Biochemist: The target is the L25 domain of a bacterial large ribosomal subunit protein, bL25: MTERVLTAWVRSCQEIGTRPSRRLRRQGFIPAVVYGKSVPNGNLPIKLDASEVRKVLGPTIPELKIPVRLRVHMGDDVLEFDTVLQEVQWDPMRLDYRHLDFFVPAIAEEKAQPEELAPAA

The starting minibinder is: NIREELRDELEDTYDELFDIKRNIKRSLFRIYKENPEISEEIYQEFRDELNRAWRPISDFYYALMFLLQ

Predicted complex (target, then binder):
């Protein structure tokens, strides 16, 4: 029954850039992006809770392009994406994730919303 | 002290380089989105090439940071 599910929040414009990203990491967040043609503007900057990421993805770098379901809060809306963890930027001195890239494949795009848009049959 | 100041300067520079890499990825996506002949697979290949070019920079940075610690 268990699948990898992570909660994320869209970053505000004040949370994007070099210094805001460092501040987010100091605050216990990991800056990330979800991207693909089905994603709003094709690229959606997000942040995730570092403790949750370590719990779900593990304390070591996953080498495989593993599936991850993202629940992304955008204001009052919650968007769900079926993604692949495509890229991991690791900080070997802090032993923590620095940045994550979640990719929404085109095929998954057509199926990314069936569980949310058509689940209540 | 001088070691701490150098570490801070290197970290700032590395973070800015990383953001430049992210900006390049955004530009690549814009090109991908505006050119229907570019497949999703080709787009990902370009991102992979950028990551391969980035790896030596990341390795060098962390080697220096380890030495300064």
């Amino acid at each position: 029954m268990t699948e990898r599910v992570l909660t994320a929040w869209v970053r505000s414009c004040q949370e994007i850039g070099t210094r805001p990203s460092r501040r987010l990491r100091r605050q216990g967040f990991i800056p990330a992006v979800v991207y693909g043609k089905s994603v709003p503007n094709g690229n959606l900057p997000i942040k995730l809770d570092a403790s949750e990421v370590r719990k779900v993805l593990g304390p070591t770098i996953p080498e495989l392009k593993i599936p991850v379901r993202l629940r992304v809060h955008m204001g009052d809306d919650v968007l769900e994406f079926d993604t692949v963890l495509q890229e991991v930027q690791w900080d070997p001195m802090r032993l923590d994730y620095r940045h994550l890239d979640f990719f929404v494949p085109a095929i998954a795009e057509e199926k990314a919303q069936p569980e949310e848009l058509a689940p209540a049959a | 002290n001088i070691r701490e100041e150098l570490r801070d300067e290197l970290e700032d520079t590395y973070d800015e380089l990383f953001d430049i890499k992210r900006n390049i990825k955004r530009s690549l996506f814009r090109i991908y989105k505006e050119n229907p002949e570019i497949s999703e697979e080709i787009y990902q290949e370009f991102r992979d090439e950028l990551n391969r070019a980035w790896r030596p920079i990341s390795d060098f940075y962390y080697a220096l940071m380890f030495l300064l610690q």

How does it sit?

Structural biologist: Its two helices lie against the target's strands and neighbouring loops, the first also meeting a target helix. Structures and changes in binding are all computed, not measured. Each trial is compared with the reference, the best design so far.

Biochemist: The first trial makes Glu11→Asp, Arg22→His and Tyr62→Arg. Glu11 meets target Arg22 and Arg94, binder Arg22 meets target His99 and Asp101, and Tyr62 covers the target's Asp91–Met93 loop. Does complementarity improve?

Structural biologist: No, predicted binding is about unchanged. Asp11 and His22 lose their predecessors' salt bridges, and Arg62 rests on target Pro92. Those bridges seem dispensable here.

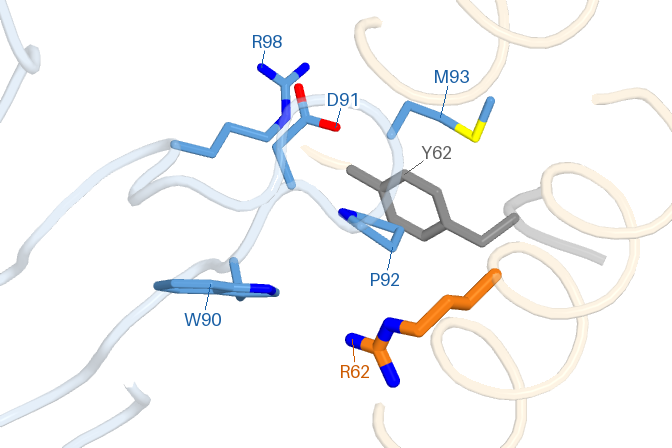
Tyr62→Arg beside target Asp91, Pro92 and Met93, with the old side chain gray, the new orange and target residues blue. Each close-up shows one of several predicted models, with close polar atoms joined by dashes; the discussion ignores those that don't recur across predictions.

Biochemist: Asp12 pairs with target Arg19 and Arg22, and Tyr32 touches target Lys37. Would you expect Asp12→Tyr, Arg22→Asn and Tyr32→Gln to loosen the hold?

Structural biologist: No, the modelled hold stays similar. Asn22 and Gln32 contribute little contact, but Tyr12 lies against target Thr18 and Arg22, perhaps replacing charge pairing with packing.

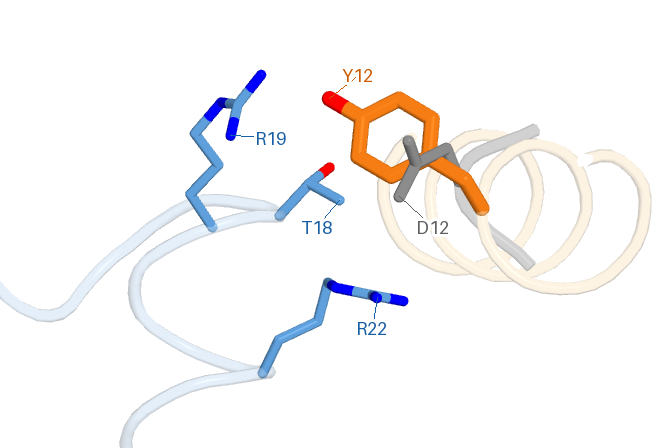
Asp12→Tyr with target Thr18, Arg19 and Arg22.

Biochemist: Asp19 hydrogen-bonds to target Thr18, Arg47 meets target Tyr35, Glu87 and Asp101, and Phe66 grazes target Met93. What's the verdict on Asp19→Leu, Arg47→Leu and Phe66→Tyr?

Structural biologist: Predicted to be neutral. Leu19, Leu47 and Tyr66 rest on target Thr18, Gln86 and Met93 respectively, possibly offsetting the lost polar bonds.

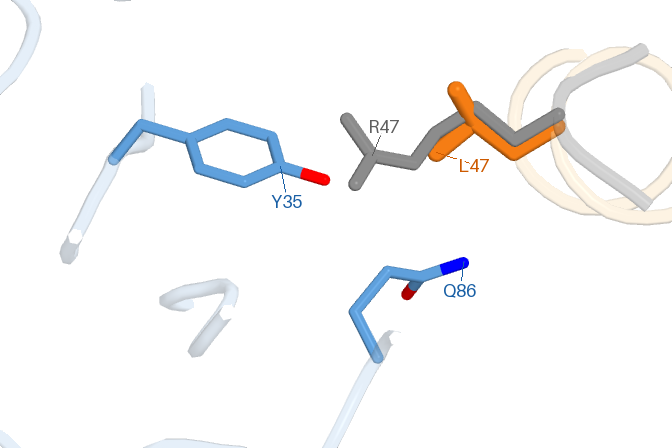
Arg47→Leu near target Tyr35 and Gln86, the old binder overlaid on the new pose.

Biochemist: Glu16 only brushes target Thr18. Up, down or flat for Glu16→Ala with Arg47→Lys and Phe66→Ile?

Structural biologist: Down, in the prediction. No reliable pose emerges, so contacts can't explain the drop.

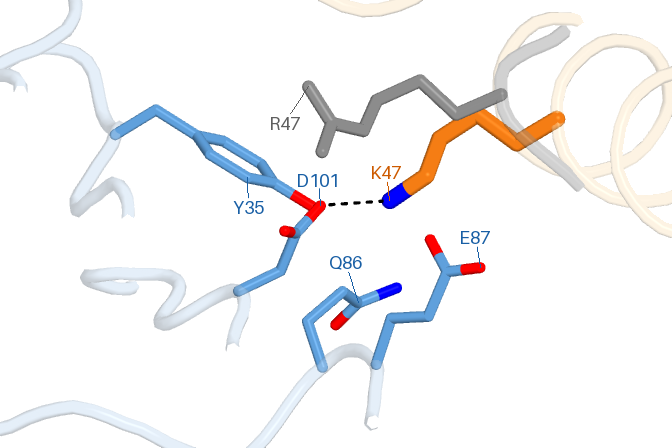
Arg47→Lys with target Tyr35, Gln86, Glu87 and Asp101.

Biochemist: Phe29, on the first helix, lies over target Gly36 and Gly42. True or false: Phe29→His with Tyr62→Arg would favor binding.

Structural biologist: False; predicted binding is far worse, with no trustworthy pose. Arg62 is tolerated in the first trial, so I suspect polar histidine suits this glycine patch poorly, though it isn't tested alone.

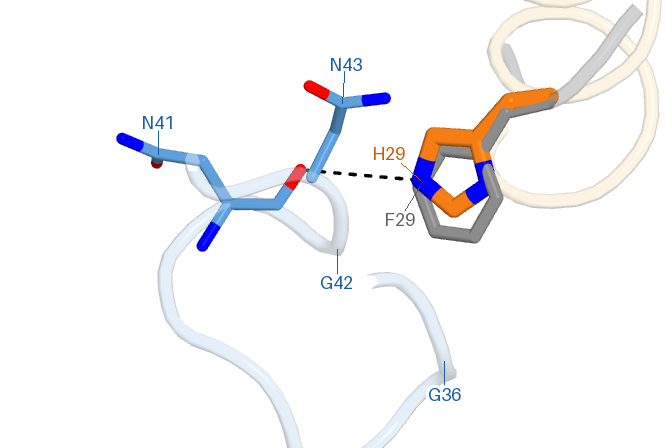
Phe29→His with target Gly36, Asn41, Gly42 and Asn43.

Biochemist: Asn51 hydrogen-bonds to target Glu87, which Arg47 also pairs with. Do Glu16→Asp, Arg47→Lys and Asn51→Gln improve the fit?

Structural biologist: No, computed binding worsens. Asp16 bonds to target Thr18, but Lys47 and Gln51 find no stable partners. Lysine keeps the charge yet may lack arginine's reach and bonding geometry.

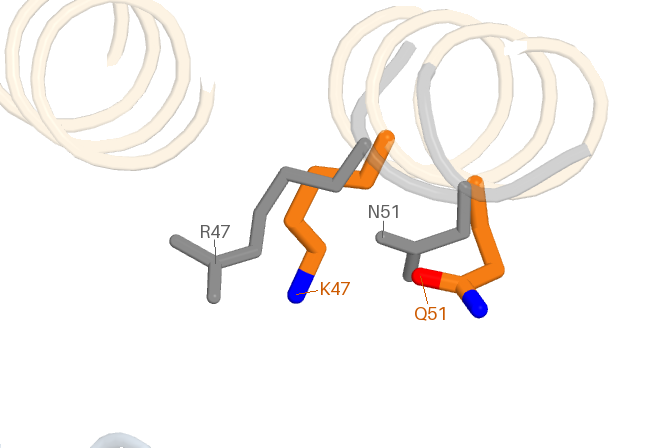
Arg47→Lys and Asn51→Gln, the old binder overlaid on the new pose, with no target residue near enough to draw.

Biochemist: Met65, late in the second helix, touches target Met93. Would Met65→Trp loosen the hold?

Structural biologist: Yes, it is predicted to loosen. Trp65 still touches target Met93, and Tyr14 gains a hydrogen bond to target Gln89, so the contacts don't explain the loss.

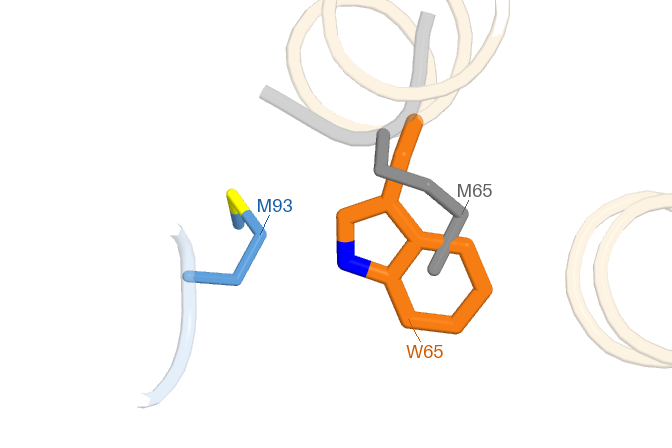
Met65→Trp with target Met93.

Biochemist: Asp15 touches target Thr18 and pairs with target Arg22 and Arg98, while Lys21 skims target Gln89. Your verdict on Asp15→Arg, Lys21→Arg and Tyr62→Arg?

Structural biologist: Very unfavourable, with much weaker predicted binding and no dependable pose. Putting a positive charge beside those target arginines is the likeliest cause.

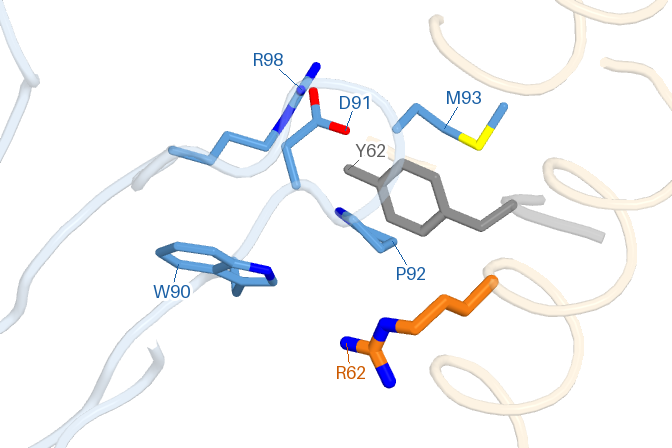
Tyr62→Arg with target Trp90, Asp91, Pro92, Met93 and Arg98.

Biochemist: Asn51→Asp alone changes that hydrogen-bond partner of target Glu87. Up, down or flat?

Structural biologist: Essentially flat, as modelled. Asp51 sits against the like-charged target Glu87, but Asp48 gains a salt bridge to target Lys65 and Tyr43 reaches target Phe103, which may compensate.

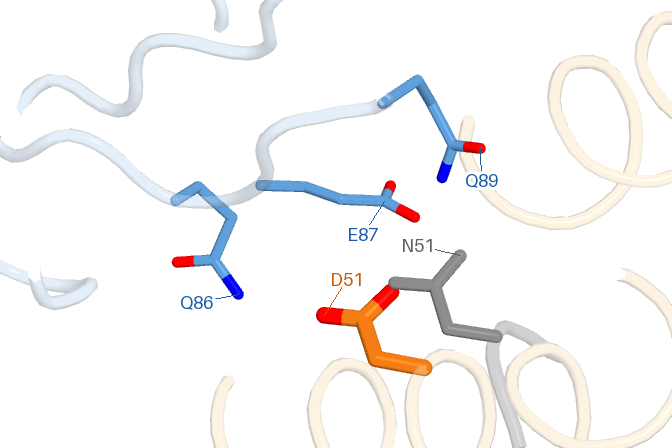
Asn51→Asp with target Gln86, Glu87 and Gln89.

Biochemist: Gln44 hydrogen-bonds to target Tyr35 and lies against it and target Phe103. True or false: Gln44→Tyr would favor binding.

Structural biologist: False; it is predicted to disfavor binding. Tyr44 merely grazes target Lys65, while Tyr43 leaves target Tyr35 and Asp19 loses a bond to target Thr18. The ring may be too bulky here.

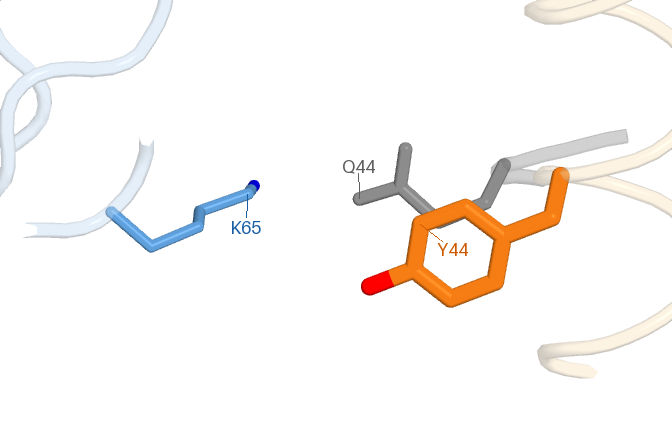
Gln44→Tyr near target Lys65, the old binder overlaid on the new pose.

Biochemist: Back to Phe29, over target Gly36 and Gly42. Does Phe29→Met improve complementarity?

Structural biologist: Yes, predicted binding improves, and this becomes the reference. Met29 keeps both glycine contacts and adds target Tyr35, while Lys33 reaches target Lys37. A flexible nonpolar chain probably follows this surface better than a ring.

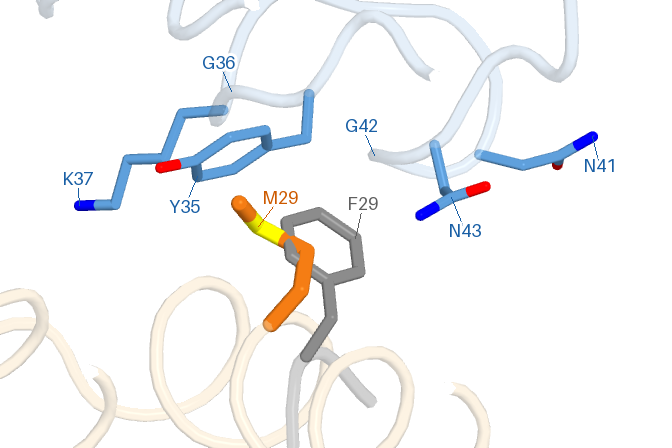
Phe29→Met with target Tyr35, Gly36, Lys37 and Gly42.

Biochemist: In this reference, Glu40 touches target Phe103 and Pro105 and bonds to the target's Ala106 backbone. Phe66 rests on target Pro92 and Met93, and Asp12 keeps its arginine partners. Would Asp12→Leu, Glu40→Lys and Phe66→Met loosen the hold?

Structural biologist: Yes, the computed hold weakens sharply, leaving no credible pose. Position 12 accepts tyrosine earlier, so the charge reversal at 40 is a suspect, but it isn't isolated.

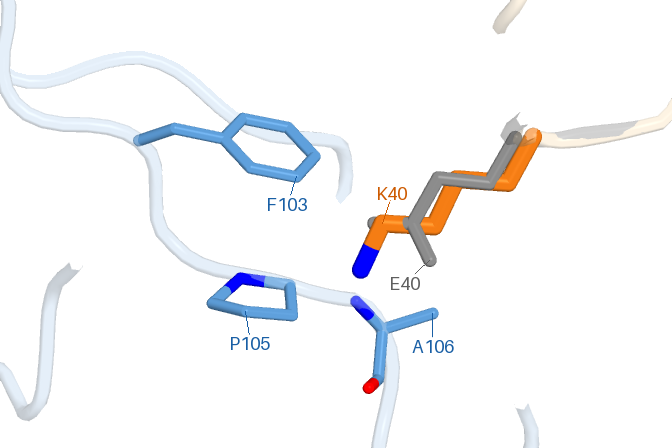
Glu40→Lys with target Phe103, Pro105 and Ala106, the variant overlaid on the earlier pose.

Biochemist: What's the verdict on Asp15→His, Arg22→Lys and Glu40→Asp? That alters the partners of target Arg22 and Arg98, of target Asp101, and of target Ala106, respectively.

Structural biologist: Strongly unfavourable for predicted binding. His15 hydrogen-bonds to target Arg98 without salt bridges, Lys22 misses target Asp101, and Asp40 loses target Pro105. Since position 22 tolerates other swaps, losing the acid at 15 may matter more.

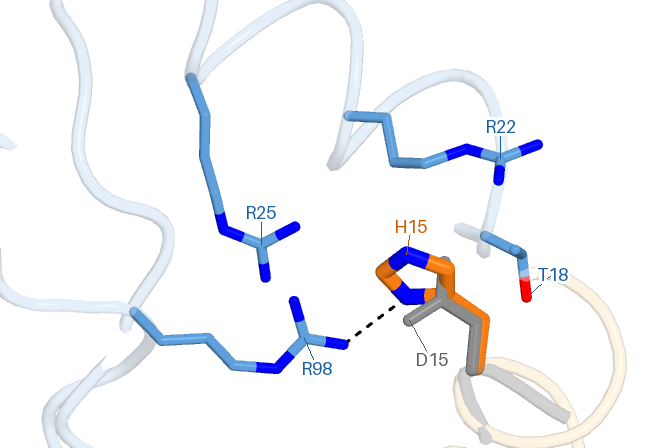
Asp15→His with target Thr18, Arg22, Arg25 and Arg98.

Biochemist: Glu16 still brushes target Thr18, and Tyr43 leans on target Tyr35. Up, down or flat for Glu16→Lys with Tyr43→Phe?

Structural biologist: Up, by prediction, so both enter the reference. Their own contacts hardly change, leaving the cause unclear. Elsewhere, Asp19 gains contact with target Thr18 and binder Arg22 with target His99, while Asp12 loses target Arg19 and Lys33 loses target Lys37.

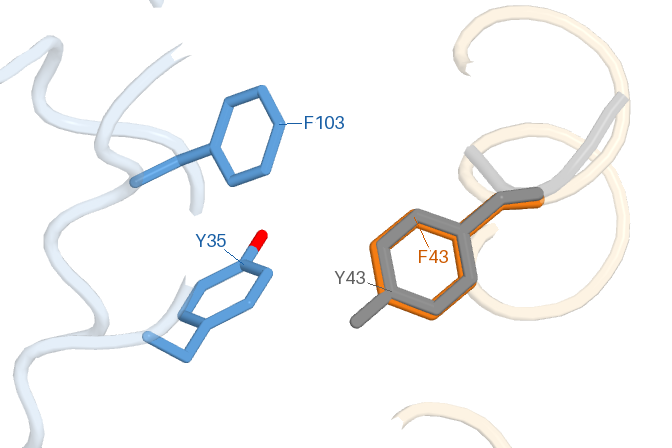
Tyr43→Phe with target Tyr35 and Phe103.

Biochemist: Lys25 and Asn51 both engage target Glu87, and Gln44 now meets target Tyr35 and Gln86. True or false: Lys25→Ala, Gln44→Leu and Asn51→Ser would favor binding.

Structural biologist: True, as modelled, and all are carried forward. Leu44 settles on target Phe103, a natural nonpolar match. Ala25 has no lasting contact, but Lys21 takes over the bridge to target Glu87, and Ser51 keeps the hydrogen bond. Asp48 engages target Lys65 and Gln86. The swaps share the credit.

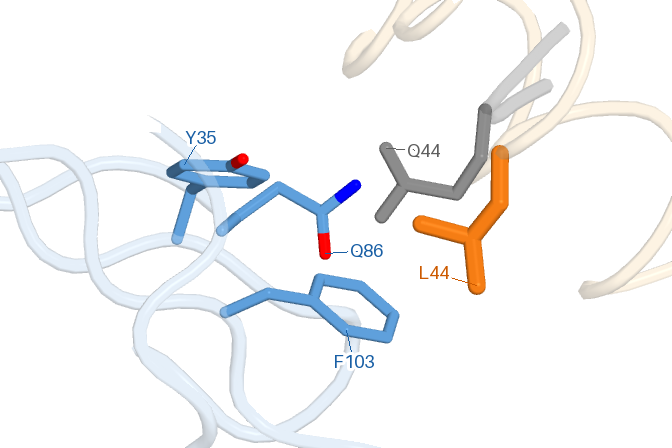
Gln44→Leu with target Tyr35, Gln86 and Phe103.

Biochemist: Asp15 still bridges the target arginines, Leu44 touches target Phe103, and Met65 touches target Met93. Do Asp15→Leu, Leu44→Ile and Met65→Leu improve complementarity?

Structural biologist: No, predicted binding worsens. Ile44 and Leu65 keep those partners, whereas Leu15 touches target Thr18 and Arg22 without any charge pairing, plausibly the main cost.

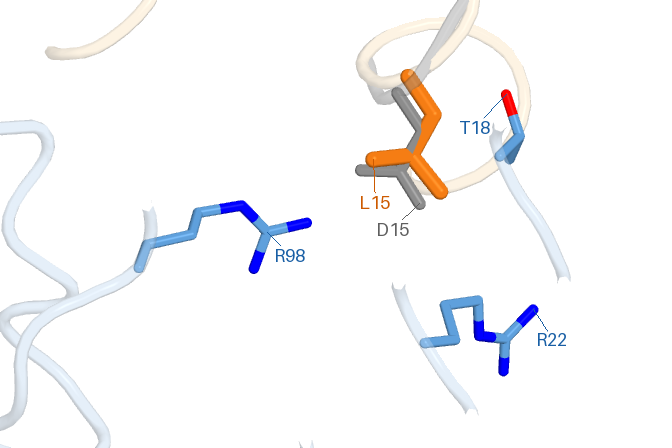
Asp15→Leu with target Thr18, Arg22 and Arg98.

Biochemist: Which design is best overall?

Structural biologist: The one carrying Glu16→Lys, Lys25→Ala, Phe29→Met, Tyr43→Phe, Gln44→Leu and Asn51→Ser. It is predicted to bind far better than the start, with a confidently modelled interface: NIREELRDELEDTYDKLFDIKRNIARSLMRIYKENPEISEEIFLEFRDELSRAWRPISDFYYALMFLLQ

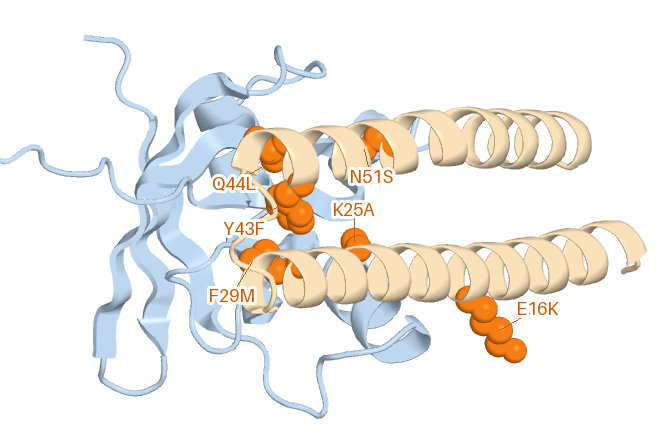
The final complex, target pale blue and binder pale orange, with changed side chains as orange spheres.

Biochemist: So what does this target want?

Structural biologist: The predictions favor nonpolar side chains around target Tyr35, Phe103 and the glycines: Met29, the only improvement isolated, plus Phe43 and Leu44. They favor an acid at 15, facing target Arg22 and Arg98, and glutamate at 40, by target Pro105 and Ala106, although both are only changed alongside other swaps. In the best design, Lys21, Arg47 and Ser51 engage target Glu87, while Tyr62, Met65 and Phe66 cover the loop around target Met93. Positions 11, 12, 22 and 32 look forgiving. The predictions argue against tyrosine at 44 and tryptophan at 65 and, less directly, against histidine at 29 and lysine at 47.